# Sequence changes in a minibinder against a bacterial cofactor biosynthesis protein

The target is a bacterial dinitrogenase iron-molybdenum cofactor biosynthesis domain-containing protein.

Target sequence: MKIAIPLFKERVSPHFGSSSRLLLVETNGRKISQEAKWEVGAGSPVEMARRLVDLGVEKLICGGIQSYCKEWLIKKGLIVVDNQKGAAEEIIRNLLQSER

Starting binder sequence: SKRLFRKLKKLLKKLLRMGDYDFNYSEDQYEDAFEQLAETFEANGPDGAGPEEDDEDIRVPPSARPSPSFRRAARAFLRIYRLYRAA

Backbone model:
């Protein structure tokens, strides 16, 4: 599963469209098979949303997100887990422990 | 400092609602949220990330586009944030 987390510092970005960094995690079962941090530059929420689809992201874990972006991502087949907070690595660890 | 925090919280919520954000911050998220928004306005001016263009399937609500009232609120936010950081 390919998971994306927009970052502010090492935490989940409070504002989806304002993030310039993505944590990209690919999982195989309960294990991380790949992990990368991408500098995506300053952009708009629309640009970030399209980038997630183009990257083949399946799950977005984010903080606040524009409703129009969330609706579009869901329409494209992404699972959007919004209103999350805290250290991104801790969220990934907890996710792998509690889900398959 | 507590008074300035509350003012920033109200302005943040106003700005995010204008931008069509769906959010539910806990109290411990507001410091990061203030800082991230301030950095965006400092880098890009009071328009934030700049004007958004519609995509074929992504329609930006008219109310989410930068407006004079949004710009006024953004400048007020930056002014109060600077006072908050200095305190």
């Amino acid at each position: 599963m390919k998971i994306a987390i927009p970052l502010f510092k090492e935490r989940v970005s409070p504002h989806f469209g304002s993030s310039s960094r993505l944590l990209l995690v690919e999982t195989n079962g309960r294990k991380i098979s790949q992990e990368a941090k991408w500098e995506v530059g300053a952009g708009s929420p629309v640009e970030m949303a399209r980038r997630l689809v183009d990257l083949g992201v399946e799950k977005l874990i984010c903080g606040g997100i524009q409703s129009y972006c969330k609706e579009w991502l869901i329409k494209k087949g992404l699972i959007v887990v919004d209103n999350q907070k805290g250290a991104a690595e801790e969220i990934i660890r907890n996710l792998l422990q509690s889900e398959r | 400092s507590k008074r300035l925090f509350r003012k920033l919280k109200k302005l943040l919520k106003k700005l995010l609602r204008m931008g069509d954000y769906d959010f539910n911050y806990s109290e411990d998220q507001y410091e990061d949220a203030f800082e991230q928004l301030a950095e965006t306005f400092e880098a890009n001016g009071p328009d934030g990330a700049g004007p958004e263009e519609d995509d074929e399937d992504i329609r930006v609500p008219p109310s989410a586009r930068p407006s004079p009232s949004f710009r006024r609120a953004a400048r007020a936010f930056l002014r109060i944030y600077r006072l908050y950081r200095a305190a």

All structures and effects of sequence changes described here are inferred from computer predictions, not measured.

## D57A and P61F

Are D57A and P61F predicted to weaken the starting binder, which serves as the first template?

Yes, they are. The binder's loop residue Asp57 packs against target Trp72 and forms a salt bridge with Lys76, whereas alanine only touches Val46. Phe61 adds a Trp72 contact, but binder Asp20 and Ile58 lose hold of target Tyr68. Either loss could be responsible.

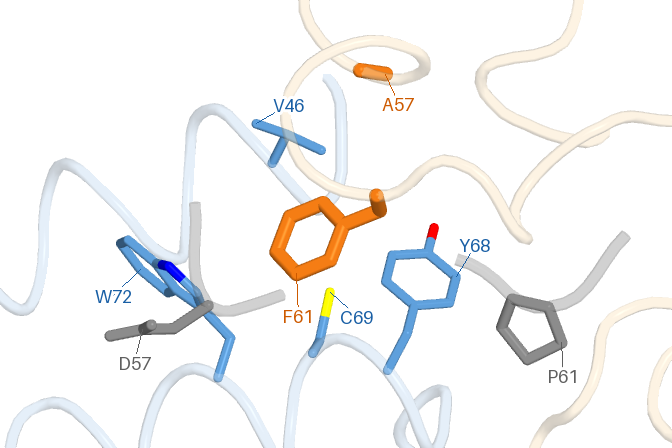
D57A and P61F near target Val46, Tyr68 and Trp72, with the old binder laid onto the new pose (old side chains gray, new ones orange, target residues blue). These views use one predicted model apiece and draw its polar contacts as dashes; a bond that most other predictions lack is treated as absent in the text.

## G19A, E52P and D57E

Does the G19A, E52P, D57E variant retain less predicted affinity than the template?

No, it holds more, and becomes the template. Glu57 keeps the contacts with target Trp72 and Lys76 and adds a salt bridge to Arg50, so its longer reach may help. Ala19, like the glycine, only grazes the target, while Pro52 gives up contacts with target Pro45 and Tyr68.

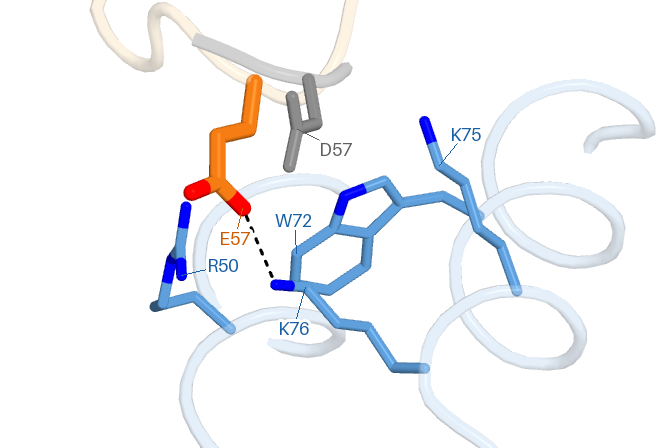
D57E beside target Arg50, Trp72 and Lys76.

## D20E, A49S and V60H

How does the D20E, A49S, V60H variant fare against the template?

It is predicted to fare worse. The binder's loop residue Asp20 packs against target Ser67 and Tyr68 and hydrogen-bonds to their backbone. Glutamate, perhaps too long here, keeps only a backbone-to-backbone bond with Ser67. Ser49 has no lasting contact, and His60 adds one with target Val46.

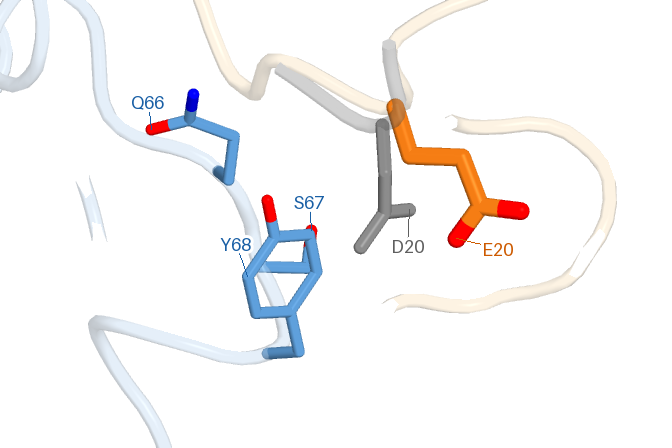
D20E beside target Gln66, Ser67 and Tyr68.

## L16S, D22N and Q36T

Do L16S, D22N and Q36T weaken predicted binding?

Yes, they do. Gln36, on the binder's second helix, packs against target Phe8, His15 and Ser18 and hydrogen-bonds to Ser13 and the His15 backbone. The shorter threonine reaches only Phe8 and His15. Ser16 loses leucine's packing on His15, and Asn22 trades a backbone bond with target Ile65 for a bond to Ser67. Any of these could contribute.

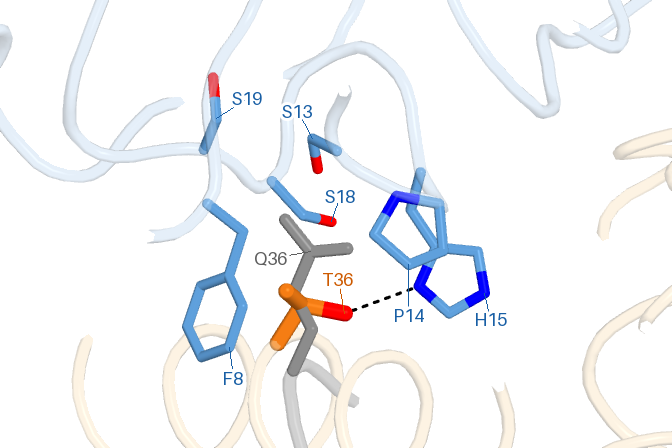
Q36T among target Phe8, Ser13, His15 and Ser18.

## Y21V and D22E

Do Y21V and D22E make this a weaker binder in the model?

No, a stronger one, and both changes are carried forward. In the binder's loop, Glu22 keeps the backbone bond to target Ile65 and adds packing and a hydrogen bond with Ser67. Val21 still packs against target Gly64, Ile65 and Gln66, but loses tyrosine's His15 contact and hydrogen bonds. Glu22 therefore seems the likelier source of the gain.

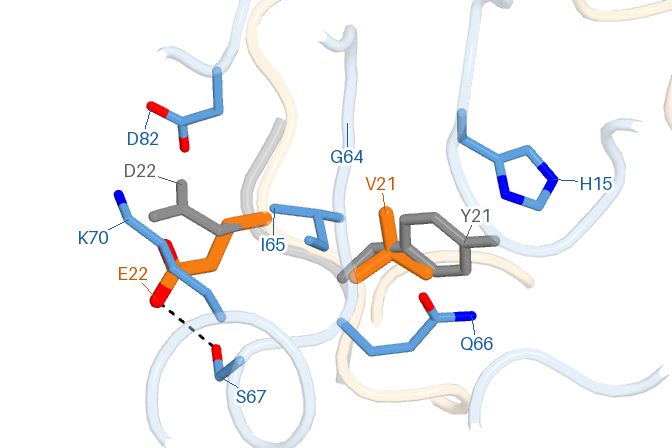
Y21V and D22E near target His15, Ile65, Gln66 and Ser67.

## F23I, D55F and E57R

Is the F23I, D55F, E57R variant expected to retain less affinity than the template?

Yes, far less, and the model finds no reliable placement for it. In the template, binder Asp55 pairs with target Arg50, and Glu57 with Arg50 and Lys76. Removing both acids and adding an arginine plausibly repels this positive patch. Replacing Phe23, which only brushes target Gly64 and Asn83, may also matter.

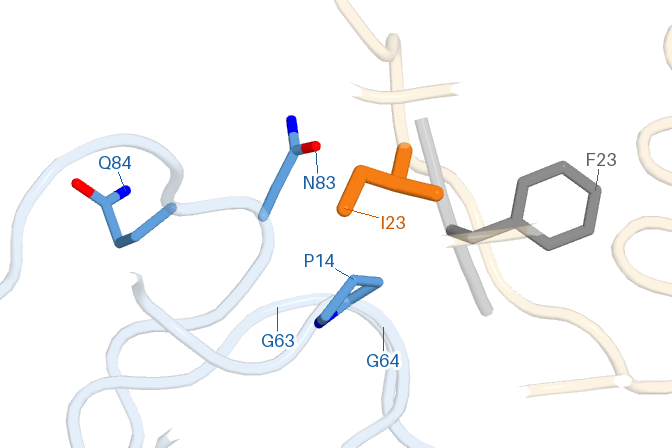
F23I near target Pro14, Gly64 and Asn83.

## V21I, Q29H and A49Y

How does the V21I, Q29H, A49Y variant compare with the template?

Its predicted binding is worse. Ile21 touches the same target residues as valine, His29 adds a hydrogen bond to target Lys85, and Tyr49 packs against target His15 and Pro45. Binder Glu22 stops packing on Ser67, but overall the contacts offer little explanation.

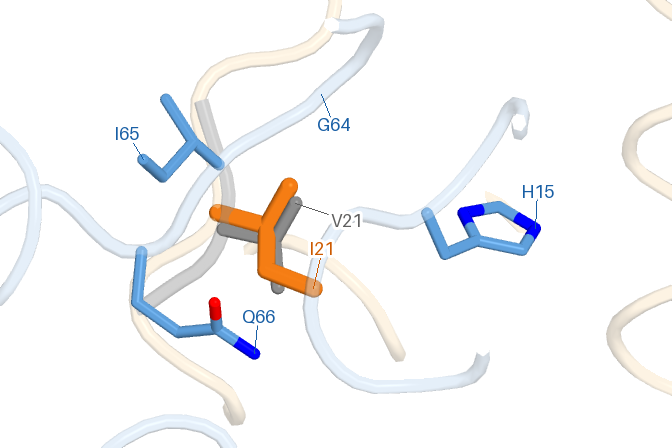
V21I beside target Gly64, Ile65 and Gln66.

## D28Q and A49S

Do D28Q and A49S weaken binding in the model?

Yes, greatly. Asp28, on the binder's second helix, forms a salt bridge with target Lys85 that neutral glutamine cannot, and binder Ser26 loses its hydrogen bond to that lysine too. Ser49 gains a bond to the target's Gly43 backbone. The lost charge pair is a plausible cause, although A49S now appears in two weaker variants.

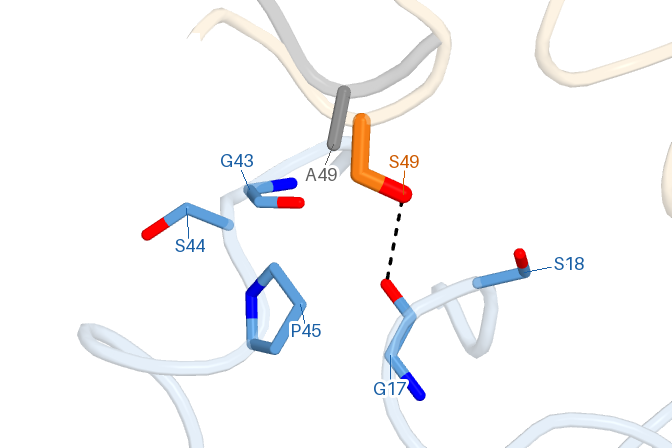
A49S near target Gly43, Ser44 and Pro45.

## E22K and A49P

Are E22K and A49P predicted to make a weaker binder?

No, binding is about unchanged, and the template stays. Lys22 loses the hydrogen bond to target Ser67 but keeps the packing there and the backbone bond to Ile65. It also removes a like-charge encounter with target Asp82, which may compensate. Pro49 settles against target Gly43 and Ser44.

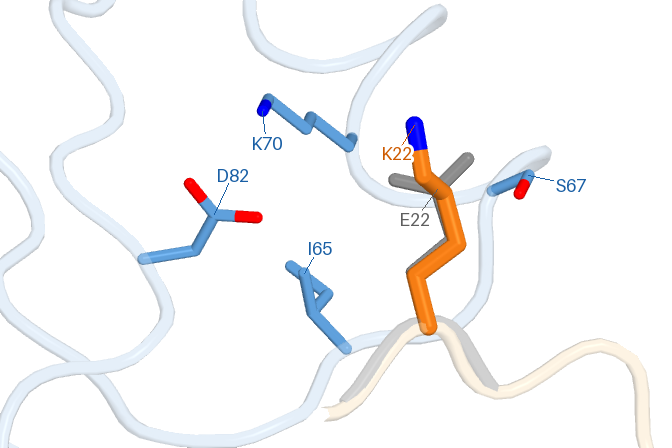
E22K among target Ile65, Ser67, Lys70 and Asp82.

## E53I, E57V and V60I

Does the E53I, E57V, V60I variant retain less computed affinity than the template?

Yes, much less. Val57 still touches target Trp72 but cannot form salt bridges with Arg50 and Lys76, and binder Asp20 and Glu22 lose some contacts with target Ser67 and Tyr68. These losses apparently outweigh Ile60's added contact with target Val46 and the removal of Glu53 from beside the like-charged target Glu47.

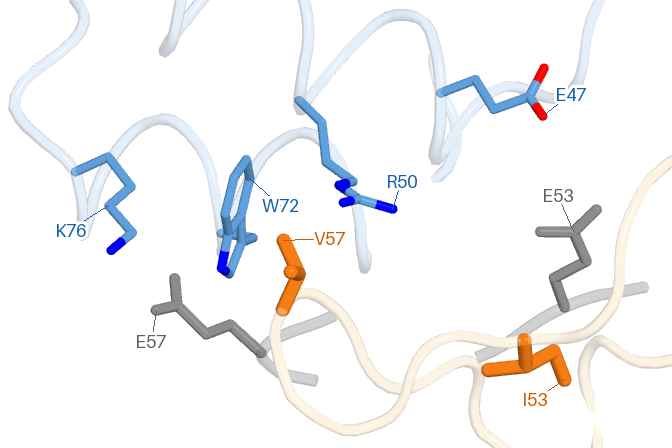
E57V and E53I near target Glu47, Arg50, Trp72 and Lys76.

## F23G and E35F

How does the F23G, E35F variant fare relative to the template?

It fares far worse in the prediction. Glu35, on the binder's second helix, packs against target Phe8 and pairs with Lys9. Phenylalanine loses the salt bridge and scarcely meets Phe8. Gly23 is as marginal a contact as Phe23, but may make the loop too flexible. Neighbouring contacts with target Phe8 and Pro14 also disappear.

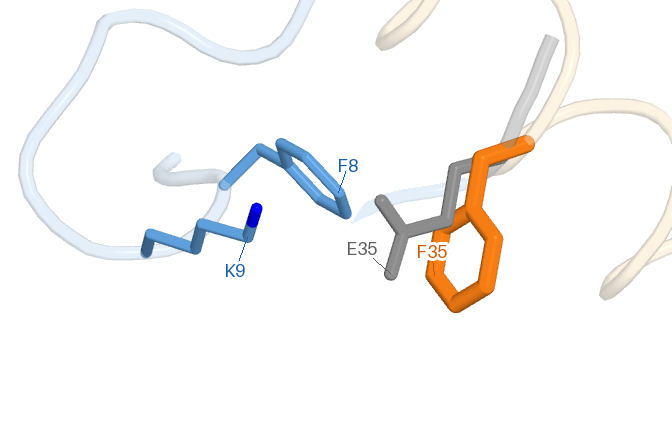
E35F beside target Phe8 and Lys9.

## F23I, N24A and D55Q

Do F23I, N24A and D55Q weaken modelled binding?

Yes, severely. Ile23 packs more closely on target Gly63, Gly64 and Asn83, but Ala24 loses a backbone bond to Asn83, and binder Glu22 loses its hold on Ile65 and Ser67. The loop may have shifted unfavorably. Gln55 also gives up the salt bridge to target Arg50.

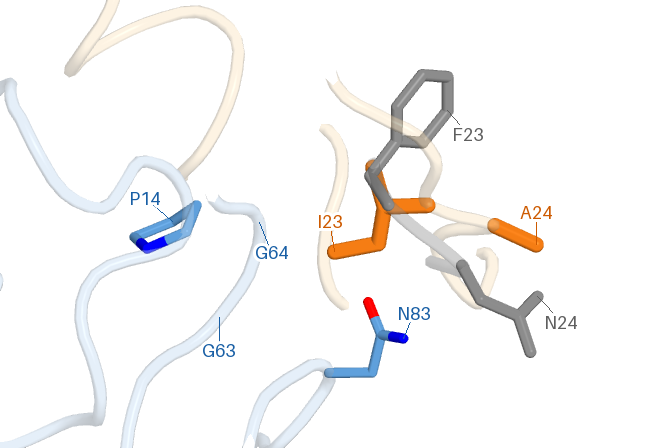
F23I and N24A near target Gly63, Gly64 and Asn83.

## V21Y, D28E and G50L

Do V21Y, D28E and G50L make a weaker binder in the prediction?

No, a stronger one, which becomes the template. The restored Tyr21 regains packing on target His15 and hydrogen bonds to Gln66 and the Gly17 backbone, now with Glu22 beside it. Glu28 preserves the salt bridge to target Lys85, and Leu50 has no lasting contact. Tyrosine's ring and hydroxyl offer the clearest explanation, though it is not tested alone.

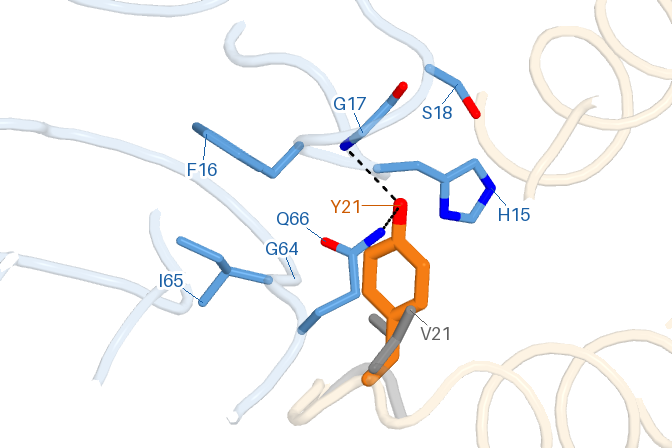
V21Y among target His15, Gly17, Ile65 and Gln66.

## D20G, S26E and A73L

Does the D20G, S26E, A73L variant retain less predicted affinity than the template?

Yes, it retains less. Without a side chain, Gly20 keeps only the backbone-to-backbone bond with target Ser67. Glu26 still packs on target Lys85 but loses serine's hydrogen bond, and Leu73, on the third helix, stays out of contact. Both losses could contribute.

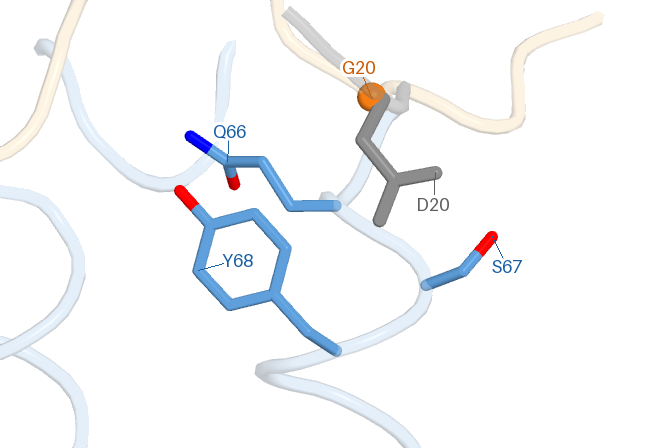
D20G beside target Gln66, Ser67 and Tyr68.

## A19E, Y25N and P61A

How does the A19E, Y25N, P61A variant fare beside the template?

It is predicted to fare far worse, with no trustworthy bound arrangement. The template's loop residue Tyr25 packs against and hydrogen-bonds to target Pro14 and His15, a surface asparagine is probably too small to cover. Binder Pro61 normally rests on target Tyr68, and Glu19 puts a charge nearby, so the cause remains uncertain.

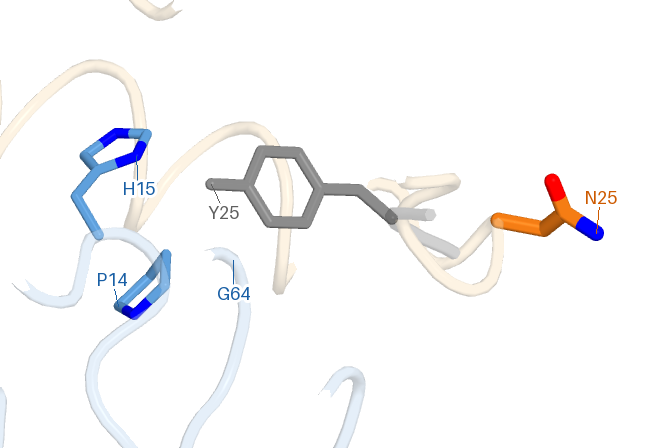
Y25N near target Pro14 and His15, with the variant laid onto the earlier design's pose.

## D20N, F23W and I58L

Do D20N, F23W and I58L weaken predicted binding?

No, binding looks about the same, and the template is kept. Asn20 reproduces aspartate's contacts with target Ser67 and Tyr68, suggesting that shape and hydrogen bonding matter more here than charge. Trp23 remains a large aromatic residue with little target contact. Leu58 preserves packing on target Val46, Tyr68 and Trp72 and adds Cys69.

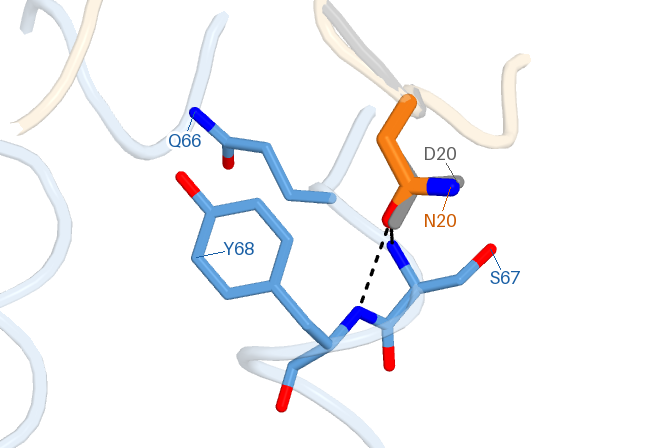
D20N beside target Gln66, Ser67 and Tyr68.

## D20S, R59K and A64E

Are D20S, R59K and A64E expected to make a weaker binder?

Yes, a much weaker one. Like glutamate and glycine, Ser20 keeps only the backbone-to-backbone bond with target Ser67, probably because it is too short for aspartate's other contacts. Binder positions 59 and 64 have at most a glancing contact with target Tyr68, so the contacts leave the size of the drop unexplained.

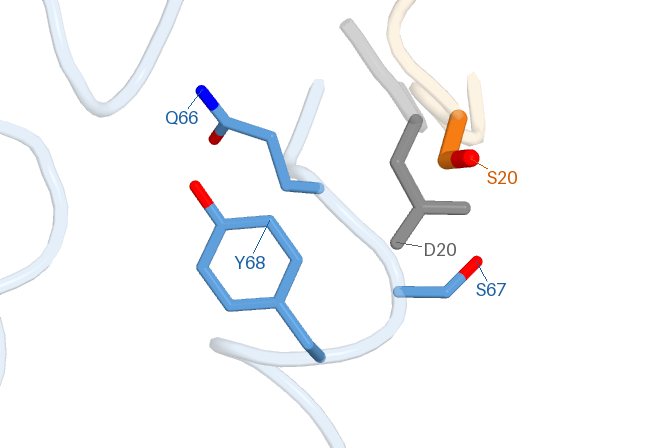
D20S beside target Gln66, Ser67 and Tyr68.

## E57A and R59A

Does the E57A, R59A variant retain less modelled affinity than the template?

Yes, it does. Ala57 touches target Arg50 but loses the Trp72 packing and Lys76 salt bridge, while position 59 only skims target Tyr68 either way. Every variant lacking an acid at 57 is predicted to be weaker, which points to that change.

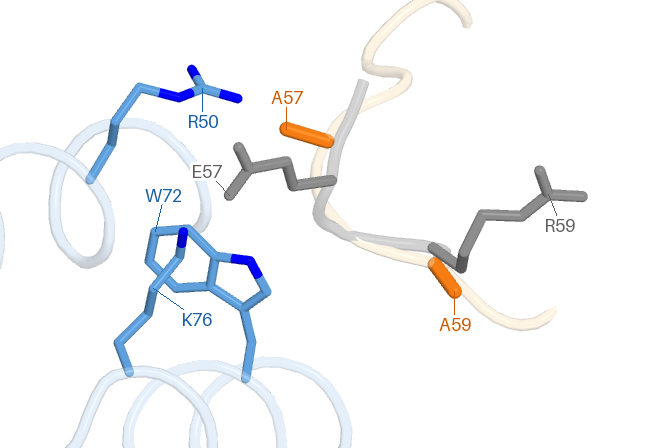
E57A and R59A near target Arg50, Trp72 and Lys76.

## The best design and what the target favors

The best design is the template reached with V21Y, D28E and G50L. It differs from the start by G19A, D22E, D28E, G50L, E52P and D57E, and is predicted to bind far better, with a confidently modelled interface.

Final binder sequence: SKRLFRKLKKLLKKLLRMADYEFNYSEEQYEDAFEQLAETFEANGPDGALPPEDDEEIRVPPSARPSPSFRRAARAFLRIYRLYRAA

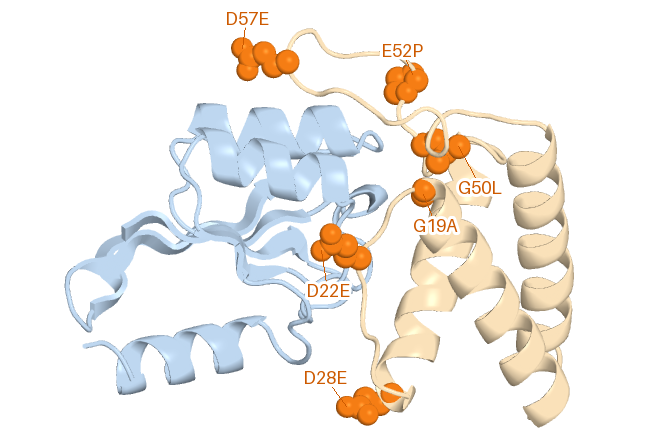
The whole final complex, with the target pale blue, the binder pale orange and side chains that differ from the start as orange spheres.

Since changes come in groups, these preferences are inferences. In the binder's first loop, the predictions favor aspartate or asparagine at 20 against target Ser67 and Tyr68, and tyrosines at 21 and 25 around target His15. Position 22 suits a long side chain that packs on target Ser67 while its backbone bonds to Ile65. Position 23 appears to need a large aromatic residue despite making little contact.

On the second helix, the predictions favor acids at 28 and 35 for target Lys85 and Lys9, and glutamine at 36 to reach target Ser13, His15 and Ser18. In the following loop, they favor acids at 55 and 57 for target Arg50 and Lys76, and isoleucine or leucine at 58 against target Val46, Tyr68 and Trp72.

The changes to avoid are those that remove these acids, shrink Tyr25 or Gln36, or alter the side-chain length at 20. Extra hydrophobic contact does not make up for lost salt bridges in these predictions.